# Designing a Minibinder against a Pseudomonas Oxidoreductase

An arginine on a strand of the target offered a long, positively charged side chain at a site otherwise rich in alanine and other nonpolar residues. The target was a short chain dehydrogenase/reductase family oxidoreductase from the Pseudomonas syringae group, and the binder was an 87-residue miniprotein. All structures and binding effects described here were computed, and none was measured.

Target sequence: MAYSAAKGAIVQITKSLAEAYAPDNIRVNAVAPGWITTPLLAKIDDQPRIDRLLSRTPMRRFGSAEEVAKVIAFLASDAASFVTGVVLPVDGGYLTSAI

Starting binder: MTKDELLQEVAEKAAELILEEIPGAAFILAVKDNPKDGEEPAVLLIAMVLSEEHLPKIRKAIEKIFEEAKKKYPDFEIPPFKVSLLN

Predicted complex (target, then binder):
Amino acid sequence: MAYSAAKGAIVQITKSLAEAYAPDNIRVNAVAPGWITTPLLAKIDDQPRIDRLLSRTPMRRFGSAEEVAKVIAFLASDAASFVTGVVLPVDGGYLTSAI
Amino acid sequence: MTKDELLQEVAEKAAELILEEIPGAAFILAVKDNPKDGEEPAVLLIAMVLSEEHLPKIRKAIEKIFEEAKKKYPDFEIPPFKVSLLN
């Protein structure tokens, strides 16, 4: 299954679960990270590959695990109490740059 | 340390370890609002992966994360966590 098709399936699953469990006071959301700096990624010595990934990312940098975690914490918190059924990209705009 | 702070620390470690092994993973979370009197709010974090071959690595990474969190914060309950194959 391609990543694009799998991301579409996550959107449908998230919406279905959010609808099914809303009567039980359960909110269901998802976070879809883009390119995130990890120790393994930081060790890659392939600058042309890195440059291509960054050229497709409007913010021109990789994200961090901390940035992803803050979004997860927000969606879990009372600040998101009326938020359910959404998939929130944390990708520096990568998905919007796709044709 | 509060449950929210522990959740953020666990989520940060989970994102780091899981995304290193499976860059396309997404995280579905379910949050129970307004629990009954005496109940704590609950969060279920589900990592979604594209391939069955990655499930064992992800399960091991999650188990390691929760073990490390228990050592650091033995008095806090770790939220439930699942890894599922997308079908």

In the starting model, the binder's first strand paired with the target strand carrying that arginine, R27, while its first helix lay against the target helix running from A65 to A76. Each round made substitutions in the best design so far and was judged against it.

## Round 1

The substitution was D to F at position 33, on the binder's first strand. The aspartate made a backbone hydrogen bond with target N25 and a salt bridge with target R27, though it also lay near the like charge of target D78.

Against the target, this variant was predicted to perform worse than the starting design, and it was dropped. No reliable binding pose emerged. In this arrangement, the salt bridge was probably worth more than relief from the nearby repulsion.

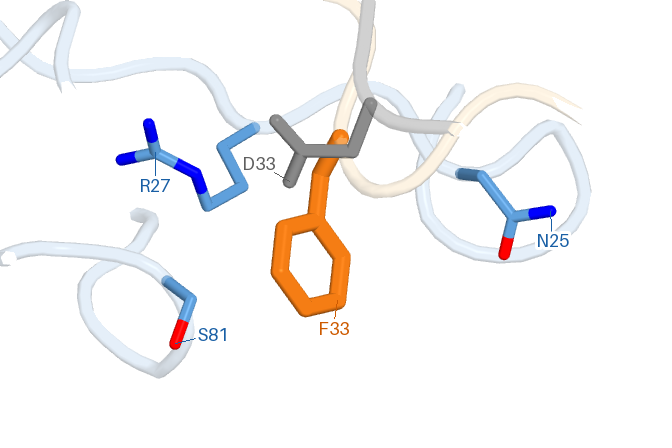
D to F at position 33 is shown near target N25, R27 and S81, with the old side chain gray, the new one orange and target residues blue. In every panel, a dashed line is a polar contact in that particular model; a bond that most other predictions lack is treated as absent in the text.

## Round 2

In a binder loop, L went to T at position 50. The leucine had packed against target A6.

The predicted outcome was essentially no change in affinity, so leucine stayed. The smaller, more polar threonine only grazed target A6, suggesting that this contact contributed little.

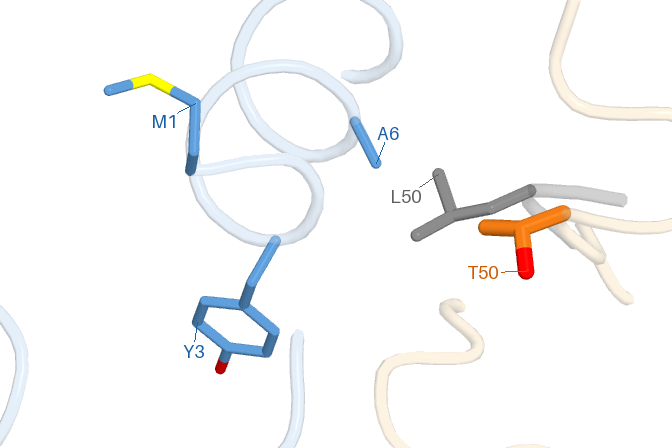
L to T at position 50 is shown with target M1, Y3 and A6.

## Round 3

Three substitutions came together: E to R at position 12, L to A at position 19 and K to M at position 32. On the binder's helix, E12 touched target A65, E66 and A69, and L19 touched target P33 and I36. On its strand, K32 lay against target I26 and hydrogen bonded to the backbone of target D24.

Predicted affinity was compromised, and the set was discarded. The complex could not be modelled with confidence. Lost nonpolar bulk at 19 or the lost hydrogen bond donor at 32 may have mattered, but the effects could not be separated.

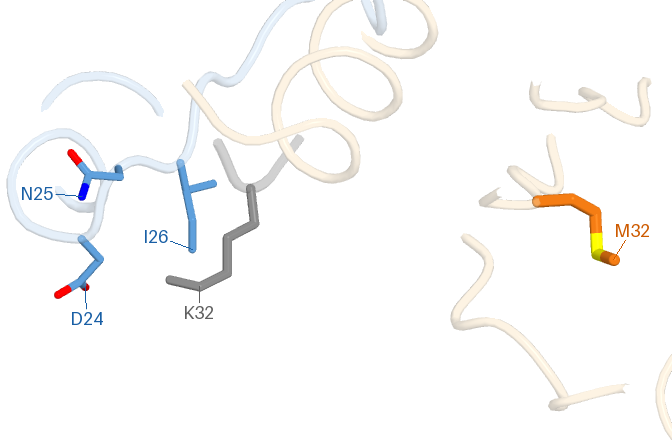
K to M at position 32 is shown with target D24, N25 and I26, with the variant laid onto the earlier design's pose.

## Round 4

This round changed A to G at position 11, A to G at position 30 and K to Q at position 32. Binder A11 rested on target A69 and I72, A30 brushed target I26, R27 and V28, and K32 contacted target D24 and I26.

Computationally, the variant bound unfavorably compared with the best design so far and was set aside. Its placement was uncertain. Glycine tends to destabilize helices and strands, one possible explanation, although the lysine's charge disappeared too.

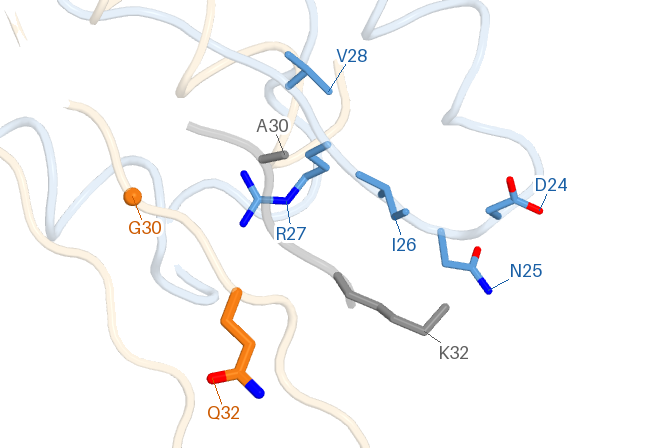
K to Q at position 32 and A to G at position 30 are shown with target D24 through V28, with the variant overlaid on the earlier pose.

## Round 5

On the binder's strand, A went to E at position 26 and K to R at position 32. The alanine had only skimmed target I10, V31, A32 and P33, while the lysine contacted target D24 and I26.

The binder bearing both was predicted to outperform the best design so far, and it took that place. Binder E26 formed a salt bridge with target K7 and packed on target I10. Binder R32 kept the contact with target I26 but not the hydrogen bond. Elsewhere, binder E20 lost target T38 and binder I28 lost target A30. The new charge pair was a plausible source of the gain, but neither substitution was tested alone.

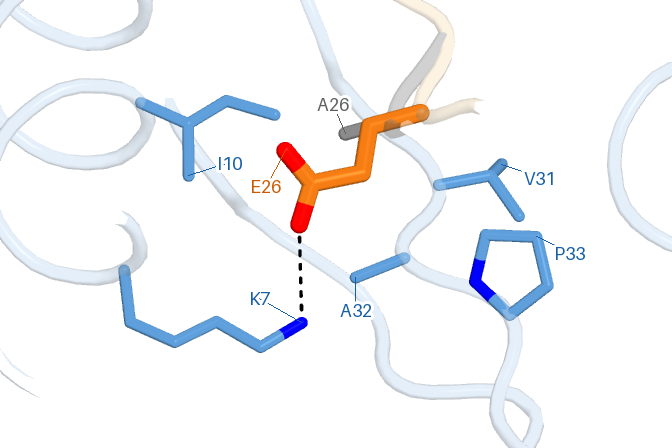
A to E at position 26 is shown with target K7, I10, V31, A32 and P33.

## Round 6

The substitutions were A to D at position 15, E to D at position 26 and D to F at position 33. Binder A15 sat against target A69, while E26 and D33 formed salt bridges with target K7 and R27, respectively.

Much weaker binding was computed, with no dependable pose, and none was kept. The phenylalanine had already been unfavorable alone. A charge against a nonpolar surface at 15 and a shorter reach at 26 may have added to the loss.

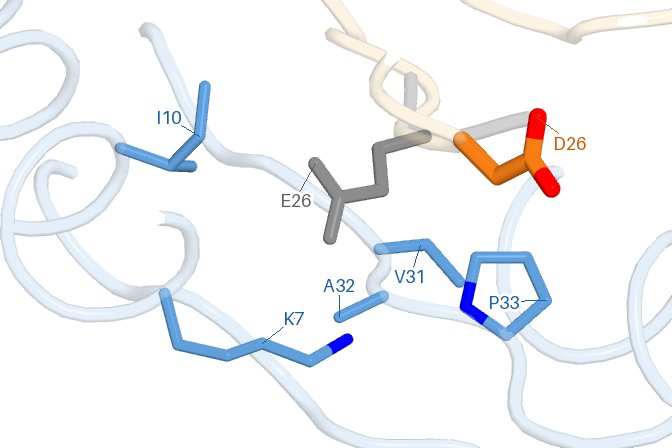
E to D at position 26 is shown with target K7, I10, V31, A32 and P33.

## Round 7

The single substitution was A to L at position 30, where the binder's alanine lightly touched target I26, R27 and V28.

Against the target, the variant was predicted to perform on par with the best design so far, and alanine remained. Leucine packed on target Y21, I26 and V28. There was apparently room for it, but extra contact brought no evident benefit.

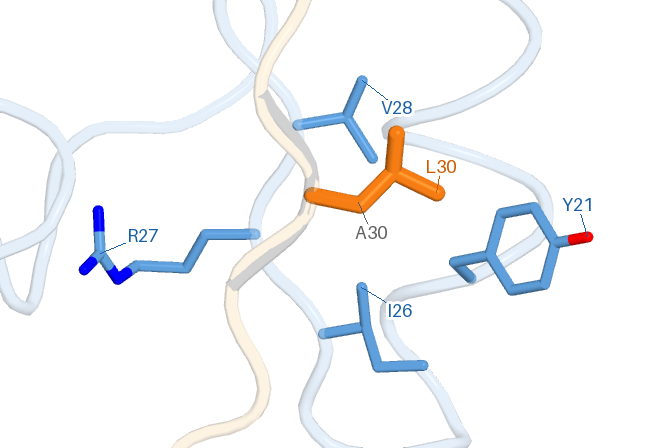
A to L at position 30 is shown with target Y21, I26, R27 and V28.

## Round 8

On the binder's helix, E went to D at position 12. The glutamate by then packed against target A73.

The predicted outcome was a loss of affinity, so glutamate stayed. Aspartate touched target A69 instead. With the charge unchanged, its shorter reach or its poorer fit to helical structure may have been responsible.

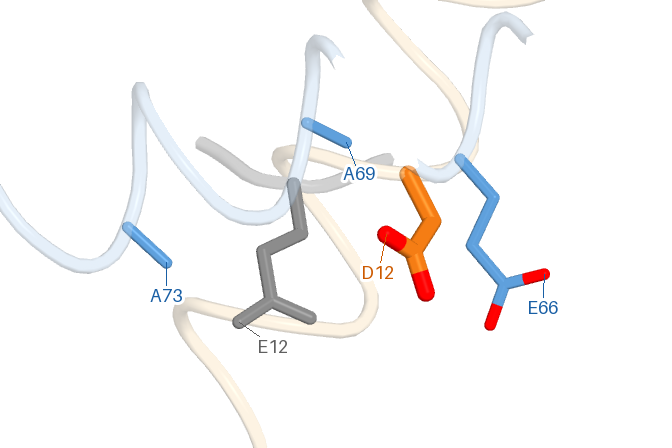
E to D at position 12 is shown with target E66, A69 and A73.

## Round 9

Two strand neighbors changed: E to V at position 26 and F to A at position 27. Binder E26 contacted target K7 and I10. Binder F27 packed on target P33 and I72 and made a backbone hydrogen bond with target V31.

Predicted affinity was severely compromised, and the pair was rejected. No convincing complex was obtained. Removing a salt bridge and an aromatic ring together probably left this end of the strand poorly anchored.

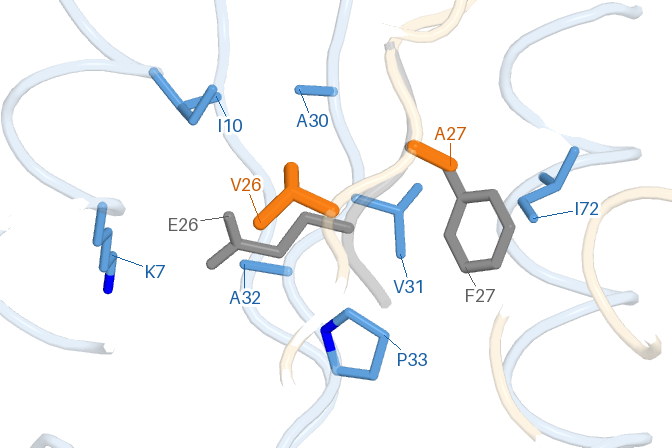
E to V at position 26 and F to A at position 27 are shown with target K7, I10, A30 through P33, and I72.

## Round 10

This round combined E to W at position 20, R to W at position 32 and D to S at position 33. Binder E20 touched target P39, R32 touched target I26, and D33 paired with target N25 and R27.

Computationally, the variant bound very unfavorably compared with the best design so far and was abandoned. Its pose was unresolved. Two bulky rings may have been hard to accommodate, and serine could not preserve the salt bridge.

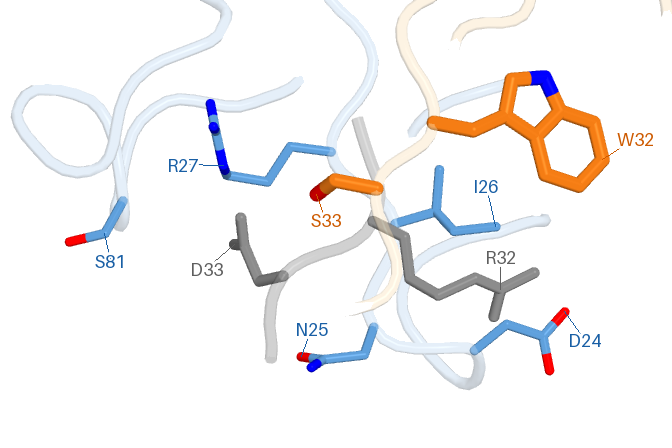
D to S at position 33 and R to W at position 32 are shown with target D24 through R27 and S81, with the variant laid onto the earlier pose.

## Round 11

The substitutions were A to G at position 25, R to F at position 32 and L to V at position 86. Binder A25, in a loop, grazed target P33. Binder R32 lay on target I26, and L86, on the third strand, lay on target I13.

The binder bearing these was predicted to underperform the best design so far by a wide margin, and it was dropped. It had no trustworthy pose. Position 32 had again lost its positive charge, but the accompanying changes prevented a firm attribution.

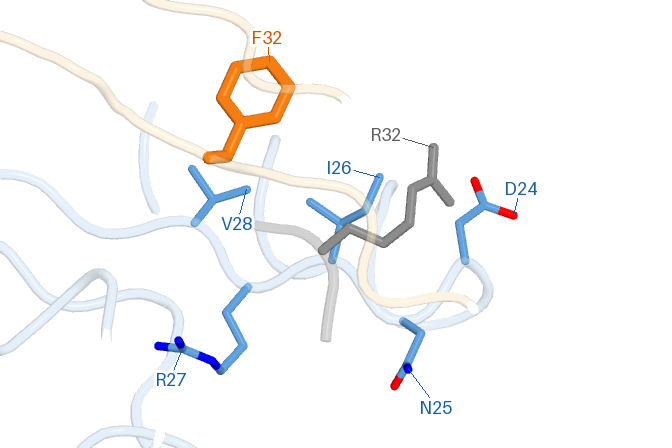
R to F at position 32 is shown with target D24 through V28, with the variant overlaid on the earlier pose.

## Round 12

Here L went to F at position 19, F to L at position 27 and A to E at position 30. Binder L19 packed on target P33, A65 and V68, F27 packed on target P33 and I72, and A30 brushed target I26 through V28.

Far weaker binding was computed, and the set was discarded. The model could not settle on a pose. Reshaping two side chains around target P33, or placing a charge beside nonpolar residues, could each have contributed.

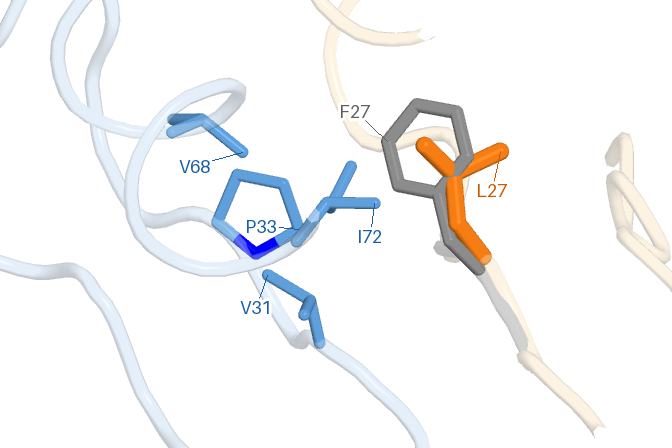
F to L at position 27 is shown with target V31, P33, V68 and I72.

## Round 13

The substitution was F to H at position 27. The binder's phenylalanine lay against target P33 and I72, with its backbone bonded to target V31.

Against the target, the variant was predicted to perform better, and it became the best design so far. The pose shifted, with histidine now packing on target I10 and A32. Binder D4 gained a hydrogen bond to the backbone of target D78, and binder E12 reached target K70. Binder E26 and I28 lost their packing on target I10, and binder L29 lost its backbone bond to target N29. The smaller, more polar ring probably favored a different overall fit.

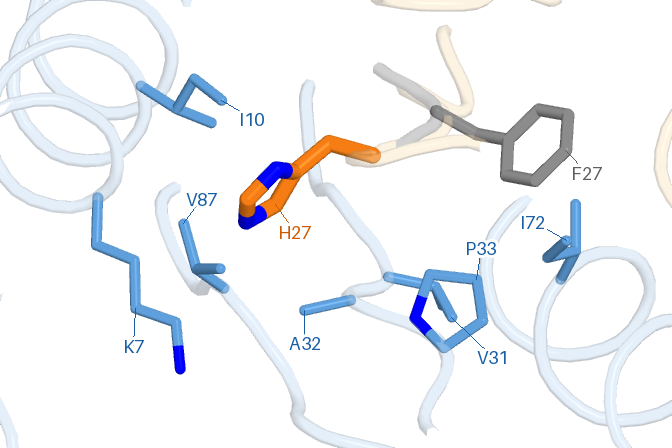
F to H at position 27 is shown with target K7, I10, V31, A32, P33, I72 and V87.

## Round 14

On the binder's helix, A went to M at position 15. The alanine fitted against target A69 and I72.

The predicted outcome was a large loss of affinity, so alanine stayed. No credible pose remained. The helices probably approached too closely here for a larger side chain, which also fitted the result with aspartate in round 6.

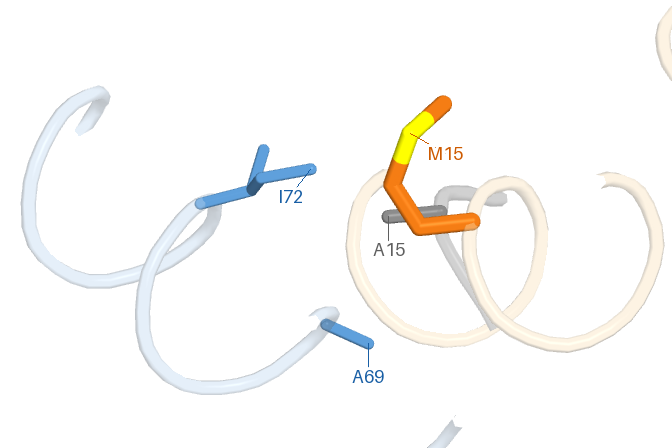
A to M at position 15 is shown with target A69 and I72.

## Round 15

Three substitutions fell in the binder's helices: L to I at position 6, L to I at position 17 and I to V at position 58. None of the original residues touched the target consistently.

Predicted affinity improved, and all three were carried forward. The new residues made no lasting target contacts either, so contacts did not explain the gain. Altered packing within the binder was one possibility.

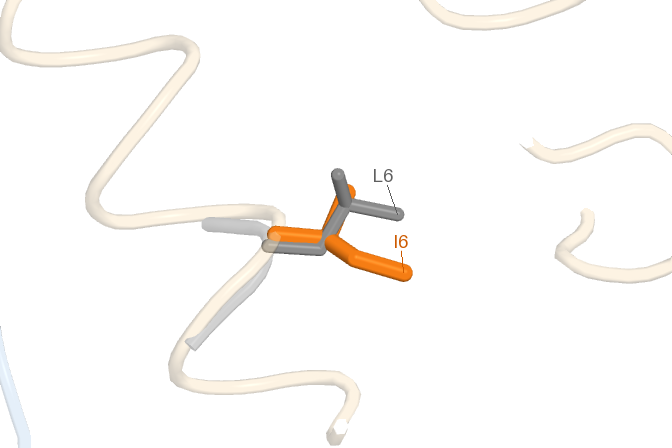
L to I at position 6 is shown, with no target residue close enough to be drawn.

## Round 16

This round changed Q to R at position 8 and D to R at position 33. Binder Q8 packed on target A73 and S77, and D33 now lay against target I26.

Computationally, the variant bound comparably to the best design so far, and it was not adopted. Binder R8 added a contact with target F74, while R33 stayed on target I26. The charge reversal at 33 was probably tolerated because that position no longer paired with target R27.

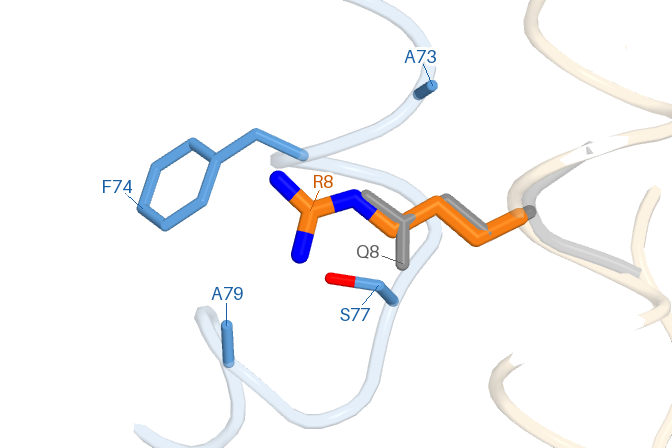
Q to R at position 8 is shown with target A73, F74, S77 and A79.

## What this target wants

The best design overall came from round 15 and carried the substitutions of rounds 5, 13 and 15. It was predicted to bind far better than the start, with a confidently modelled interface.

Final binder: MTKDEILQEVAEKAAEIILEEIPGAEHILAVRDNPKDGEEPAVLLIAMVLSEEHLPKVRKAIEKIFEEAKKKYPDFEIPPFKVSLLN

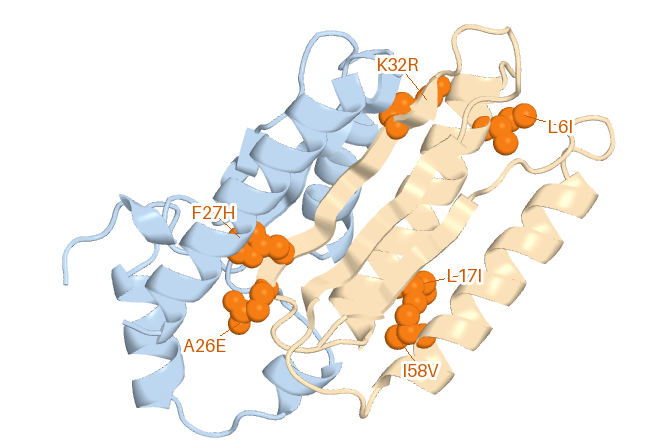
The whole final complex is shown with the target pale blue, the binder pale orange and side chains that differ from the start as orange spheres.

The predictions favored a paired strand beside a closely packed helix. Binder I28, A30, R32 and N34 made backbone hydrogen bonds with target V31, N29, R27 and N25, respectively, a register one residue along from the start. Histidine was favored at binder position 27, against target K7, I10 and A32. Arginine at 32 formed a salt bridge with target D78 and a hydrogen bond to the backbone of target A76, though its contribution was never isolated.

On the binder's helix, the predictions favored alanine at 15 and glutamate over aspartate at 12. The model also placed the small A11 against target A73 and the nonpolar L19 against target P33, A65, V68 and A69.

The clearest thing to avoid was bulk at binder position 15. Glycine substitutions and uncharged residues at 32 also warranted caution, although they appeared only in combinations. The acids at 26 and 33 seemed useful in the earlier pose, but neither made a salt bridge in the final one, so the predictions favored choosing each charge for the pose at hand.